# Mutations in a nanobody directed at a bacterial cupin

The target was a bacterial cupin type-2 domain-containing protein.

Target sequence: MDPKHGNLFADVPVGAPDEIFQPLLERKGLKIERIISNGQASPPGFWYDSPQDEWVMVVSGSAGIECEGDTAPRVMRPGDWLHVPAHCRHRVAWTDGGEPTVWLAVHCDAA

Starting nanobody, numbered sequentially along the chain: QVQLVESGGGLVQAGGSLRLSCAASGSTSSIQVEGWYRQAPGKQRELVAAILKGDLPGYADSVKGRFTLSRDNAKNTVYLQMNSLKPEDTAVYYCNVEGYEGYWGQGTQVTVSS

Structure prediction before any mutation:
């Protein structure tokens, strides 16, 4: 198999009506993906709950991620990352309204 | 390309139940998020329930405890079981999948009479 390569900033749609989820590497127990948001956010009361750990970074743009128990969303700017342990409920409170937010996310089985 | 076929909508009395189905065909291996949205007359389209591949389903507050999202992996079909229906659940319900691209069904009408 030949090596694969790419650039997280290539082919980033501006103003797409839906979030874009693009797996970059996927195998049993592991997924690495690029996510692109254009202002989309979780509706009030909606929480993600995954059996896997998630490590997520904002590569460009900005976002607020709220983990259950937080008093306010955690602001994520380019280079900021967050480890969300398995079953830690979380939501995207907001994403940048003026430019795309590009995320790099790693999902892996819990220990 | 992904094609979505919705079914199961209709007219029901308050307190009743409906089960919506969304069958996906085509390039389904690219799907990462599946869910249901709804749009009532004069309102914005809103998320009802969704599931990220490998996650537990998530629900909007207005439907928690009444609606259940489930998936049949063999049939590439997502179901929305709607119980204890209320007149405010009246809307066009849309199946949505997201991944490399977003795809939407044509919508199915759910009308809940008082």

All structures and outcomes reported here were computed, and none was tested experimentally.

## A50V, D55A and L56V

This mutant altered the binder's CDR2, where A50 rested against target F46, D55 hydrogen-bonded to target S50, and L56 lay against target D49, sharing a backbone hydrogen bond with it. In a word, predicted binding was worse than for the starting design. No reliable complex emerged, and the loss could not be assigned to one mutation.

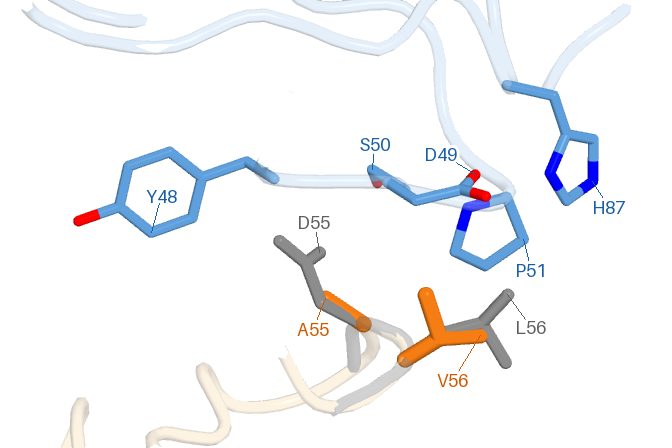
D55A and L56V near target D49, S50 and P51, with old side chains gray, new ones orange and target residues blue. Here and below, any dashes link polar atoms that lie close in one sampled model; only those that persist from model to model count as bonds in the text.

## D55W

Here only binder D55, the partner of target S50, was replaced. The mutant was expected to bind more weakly than the starting design. Its placement was uncertain, but a bulky indole probably could not reproduce the small carboxylate's hydrogen bond.

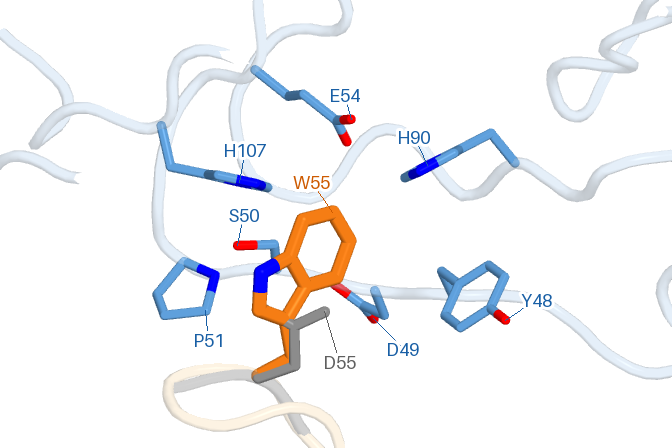
D55W with target Y48, D49, S50 and P51.

## L56S

Binder L56 met target D49 through both backbone pairing and packing. With serine there, predicted affinity slipped, and the binder had no well-defined position. Serine retains the backbone groups, so leucine's side chain may have helped hold them in place.

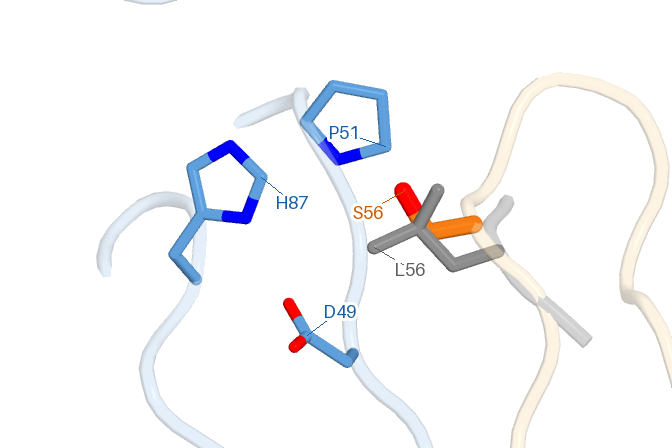
L56S with target D49, P51 and H87.

## Y59F

Binder Y59, in CDR2, only grazed target G45 and F46. The computed verdict on removing its hydroxyl was unfavorable. No dependable binding geometry was found, a result that such marginal contacts did not explain.

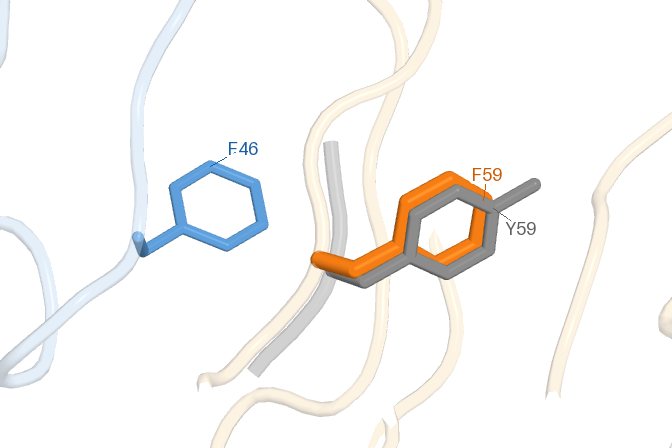
Y59F beside target F46.

## Y100F

In the binder's CDR3, Y100 lay against target Q22 and P23. The phenylalanine mutant was predicted to bind less well than the starting design and could not be placed reliably. Keeping the ring was evidently insufficient, and the site may prefer a side chain with a polar group.

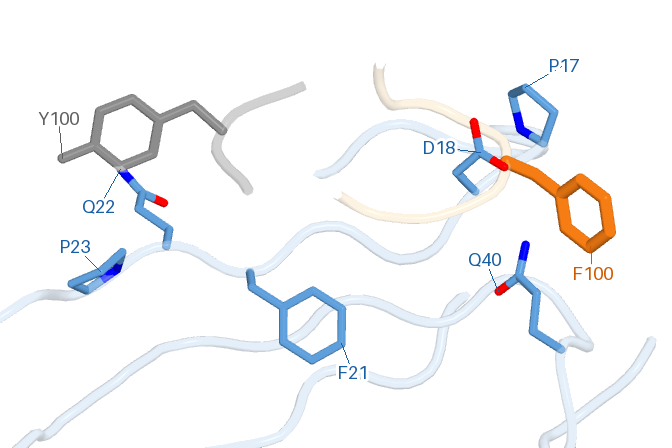
Y100F with target F21, Q22 and P23.

## A50L, D55M and G99Y

Binder A50 contacted target F46, D55 bonded to target S50, and G99 in CDR3 formed a backbone hydrogen bond with target F21. When all three were enlarged, modelled affinity fell and the complex was poorly defined. Crowding or loss of the S50 bond could have been responsible.

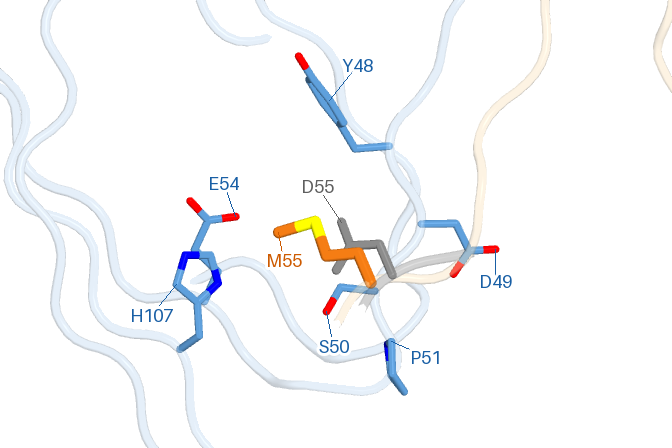
D55M with target Y48, D49, S50 and P51.

## L56H

Histidine replaced the binder leucine adjoining target D49. The prediction was again for poorer binding, with no trustworthy arrangement of the chains. Like serine, the polar ring may have been an inadequate substitute for leucine's aliphatic shape.

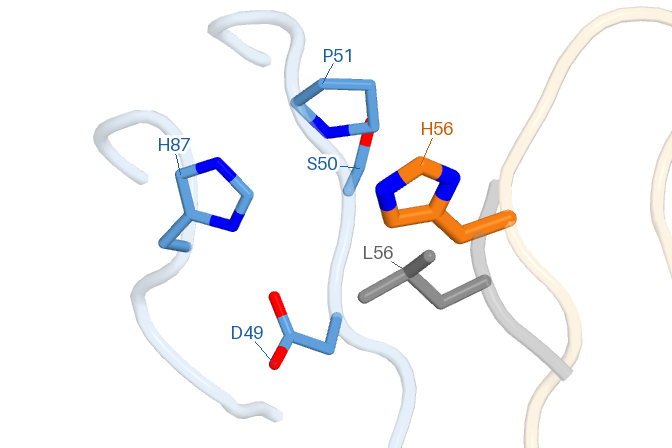
L56H with target D49, S50, P51 and H87.

## E98M

Binder E98, in CDR3, touched target D18 and F21, with its negative charge close to the target's acidic D18 and E19. The mutant was expected to bind more strongly than the starting design and became the best design so far. M98 nestled against target D18, E19 and F21. The likely benefit was relief of charge repulsion by a neutral, flexible side chain that still filled the site.

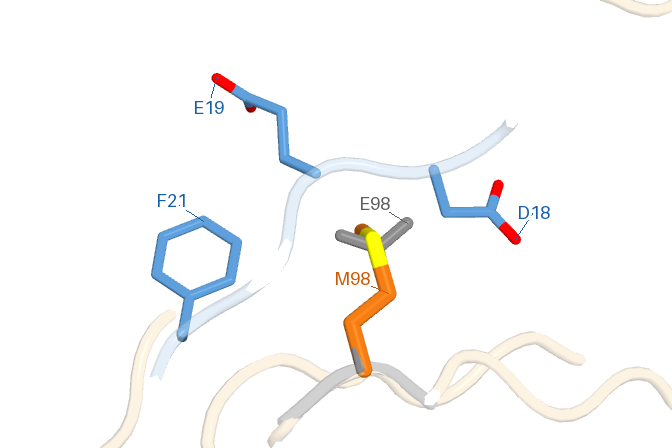
E98M with target D18, E19 and F21.

## L52F, L56T and G99E

On the E98M background, this mutant changed binder L52 in CDR2, which leaned on target F21, together with L56 and G99, the backbone partners of target D49 and F21. Predicted affinity dropped sharply, and no credible complex formed. Glutamate may have restored repulsion near the target's acidic loop, although its effect was not isolated.

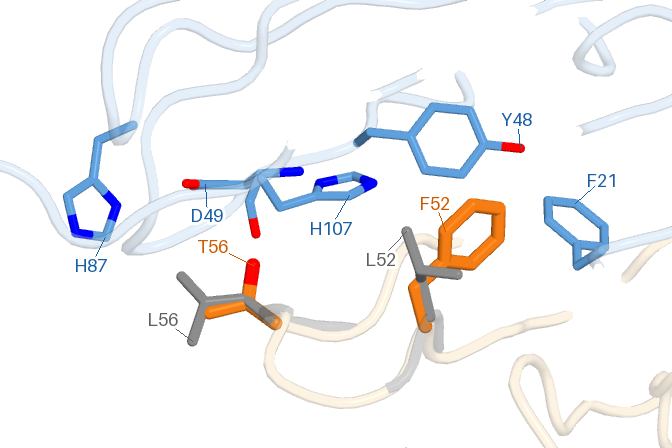
L52F and L56T with target F21, Y48 and D49.

## A50L

Binder A50, whose methyl group met target F46, was now changed alone. Computed binding was much worse than for the best design so far. The mutant's position was unresolved, but the result suggested little spare room beside F46, consistent with both earlier mutants that enlarged this alanine.

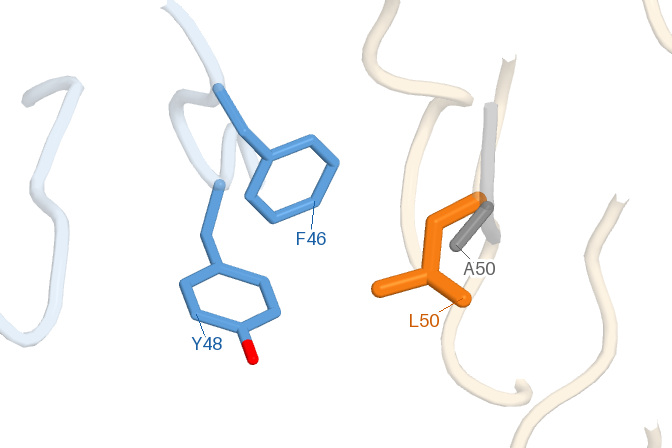
A50L with target F46 and Y48.

## G58A

Binder G58, in CDR2, made only glancing contact with target F46 and W47. The alanine mutant was predicted to bind more weakly than the best design so far and was not placed with confidence. The contacts offered little explanation, though glycine may have allowed a close approach or a particular backbone conformation.

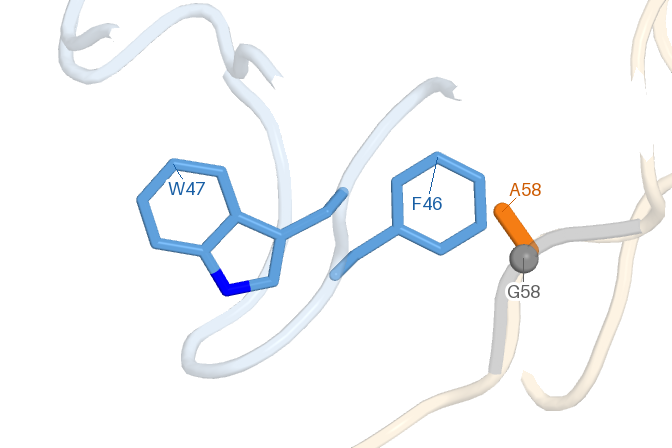
G58A with target F46 and W47.

## L52N, D55E and Y59W

Binder L52 touched target F21, D55 lay against target D49 and S50 while bonding to the latter, and Y59 brushed target G45 and F46. With these three mutations, modelled affinity fell steeply and no convincing complex remained. Glutamate preserved the charge at binder position 55 but lengthened its reach, one of several possible causes.

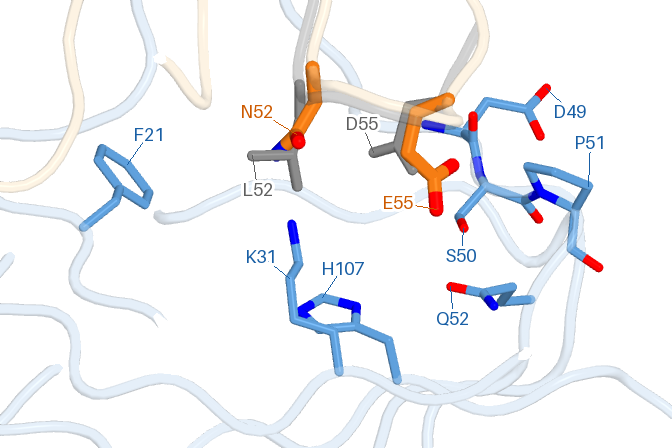
D55E and L52N with target F21, D49 and S50.

## L56P, Y59T and G102D

Besides binder L56, paired with target D49, and Y59, at the fringe of target G45 and F46, this mutant changed CDR3 residue G102, which skimmed target D18. The predicted outcome was far worse, with the binding mode undetermined. Proline lacks a backbone amide hydrogen, and aspartate added negative charge near D18, so either could have contributed.

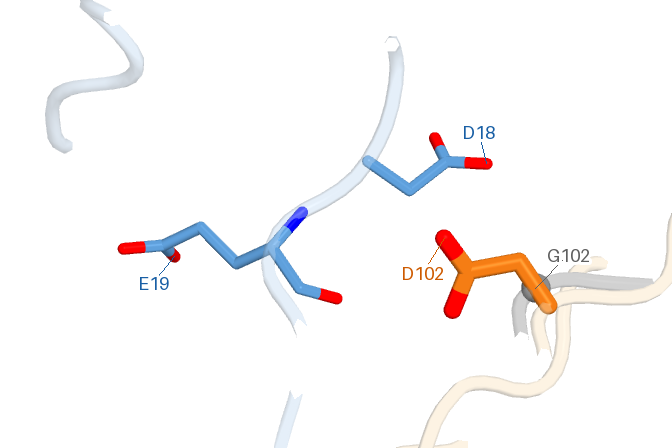
G102D with target D18 and E19.

## Y59P

Proline alone replaced binder Y59, which scarcely reached target G45 and F46. Much weaker binding was expected than for the best design so far, and no reliable complex was obtained. The slight contacts did not account for this. Since phenylalanine had also been unfavorable, tyrosine may have supported the nanobody's own structure.

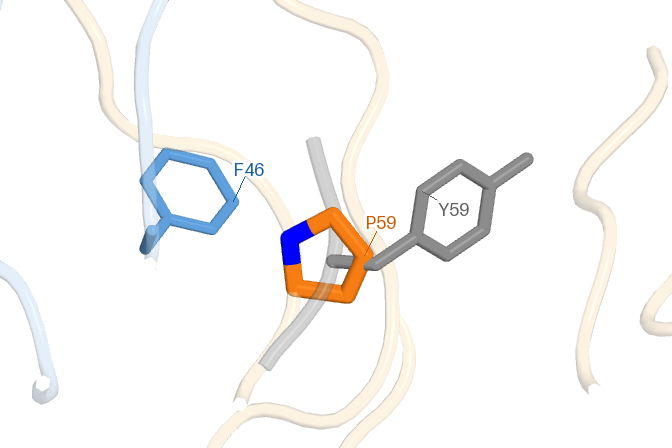
Y59P beside target F46.

## G99V

Binder G99 was hydrogen-bonded to target F21, backbone to backbone. Once valine was introduced, predicted affinity declined markedly and the binder's orientation became uncertain. A side chain probably obstructed this close pairing, in keeping with the mutants that carried tyrosine or glutamate here.

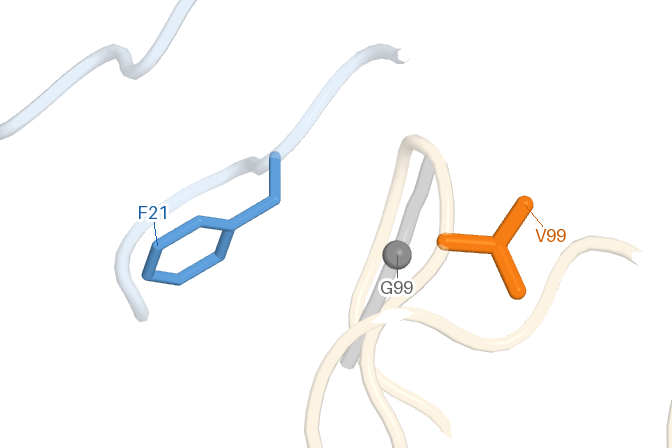
G99V beside target F21.

## L52R

Binder L52 had provided a hydrophobic contact with target F21. With arginine, computed binding was far better, and this mutant, retaining E98M, became the best design so far. R52 lay along target Y48 and formed a salt bridge with target E54, while binder framework residue D61 lost contact with target G45. Arginine's length and charge probably explained the gain, since leucine, phenylalanine and asparagine cannot form such an ion pair.

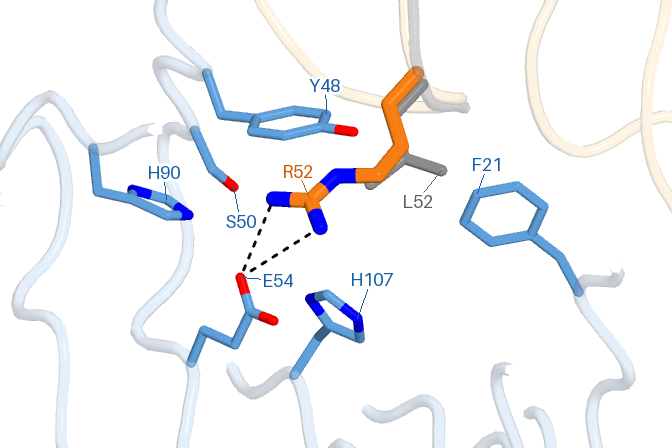
L52R with target F21, Y48 and E54.

## G54Y, L56F and G102L

With E98M and L52R in place, larger residues replaced binder G54 in CDR2, L56 and G102. The glycines had lightly touched target P51 and D18, respectively, and L56 had paired with target D49. The mutant was predicted to bind far more weakly than the best design so far and had no dependable placement. Added bulk may have distorted the loops, but no single mutation could be blamed.

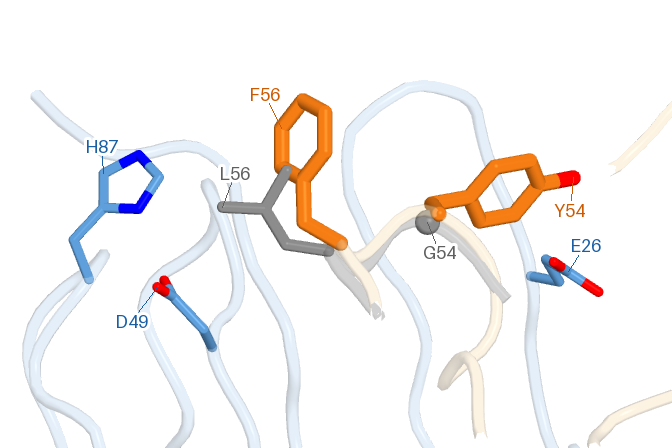
L56F and G54Y with target E26, D49 and H87.

## V33F, M98K and Y100N

Binder V33, in CDR1, contacted target F21. In the best design so far, M98 touched target D18 and F21, and Y100 touched target Q22. With all three replaced, predicted affinity climbed, and the mutations were kept.

Binder F33 reached target F21, F46 and Y48, while K98 retained methionine's contacts and added a salt bridge to target D18. N100 only brushed target I20, F21 and Q22. Broader aromatic packing and charge complementarity plausibly drove the gain, although the contributions were not separated and asparagine may simply have been tolerated.

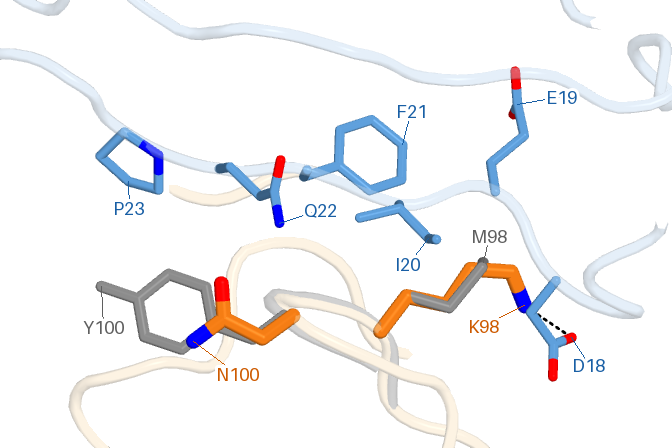
M98K and Y100N with target D18, E19, I20, F21 and Q22.

## The resulting design and the target's preferences

The best design overall carried V33F, L52R, E98K (by way of methionine) and Y100N. It had a confidently modelled interface and was predicted to bind far better than the starting nanobody.

Final sequence: QVQLVESGGGLVQAGGSLRLSCAASGSTSSIQFEGWYRQAPGKQRELVAAIRKGDLPGYADSVKGRFTLSRDNAKNTVYLQMNSLKPEDTAVYYCNVKGNEGYWGQGTQVTVSS

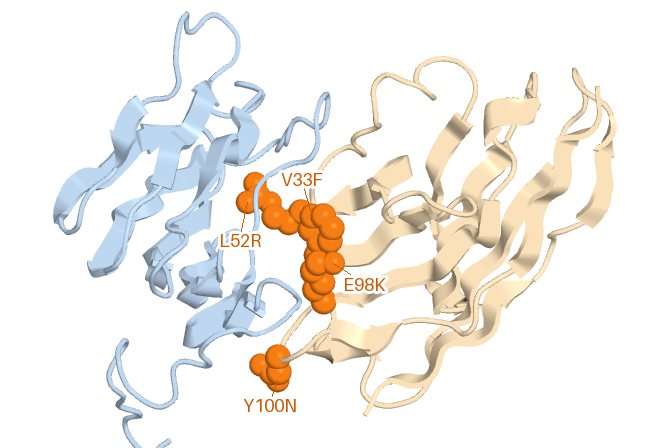
The final complex, with the target pale blue, the binder pale orange and side chains that differ from the start as orange spheres.

The predictions favored positive charge facing the target's acidic residues: binder R52 against E54, K98 against D18, and the original K53 against E26. At binder position 98, even a neutral side chain was preferable to glutamate. The target's aromatic F21, F46 and Y48 accommodated phenylalanine at binder position 33, although this was tested only in combination.

They also favored retaining the closely fitted binder residues: small A50 against target F46, D55 for its hydrogen bond to target S50, and L56 and G99 for backbone pairing with target D49 and F21. Binder Q32, L47, K64 and W104 were never varied but completed the interface, contacting target K31, F46, G45 and D18, respectively.

The changes to avoid, on these predictions, were negative charge near target D18 and E19, added bulk at binder positions 50, 58 and 99, and replacement of binder D55, L56 or Y59. Y59 showed that even a residue with little target contact could be costly to change.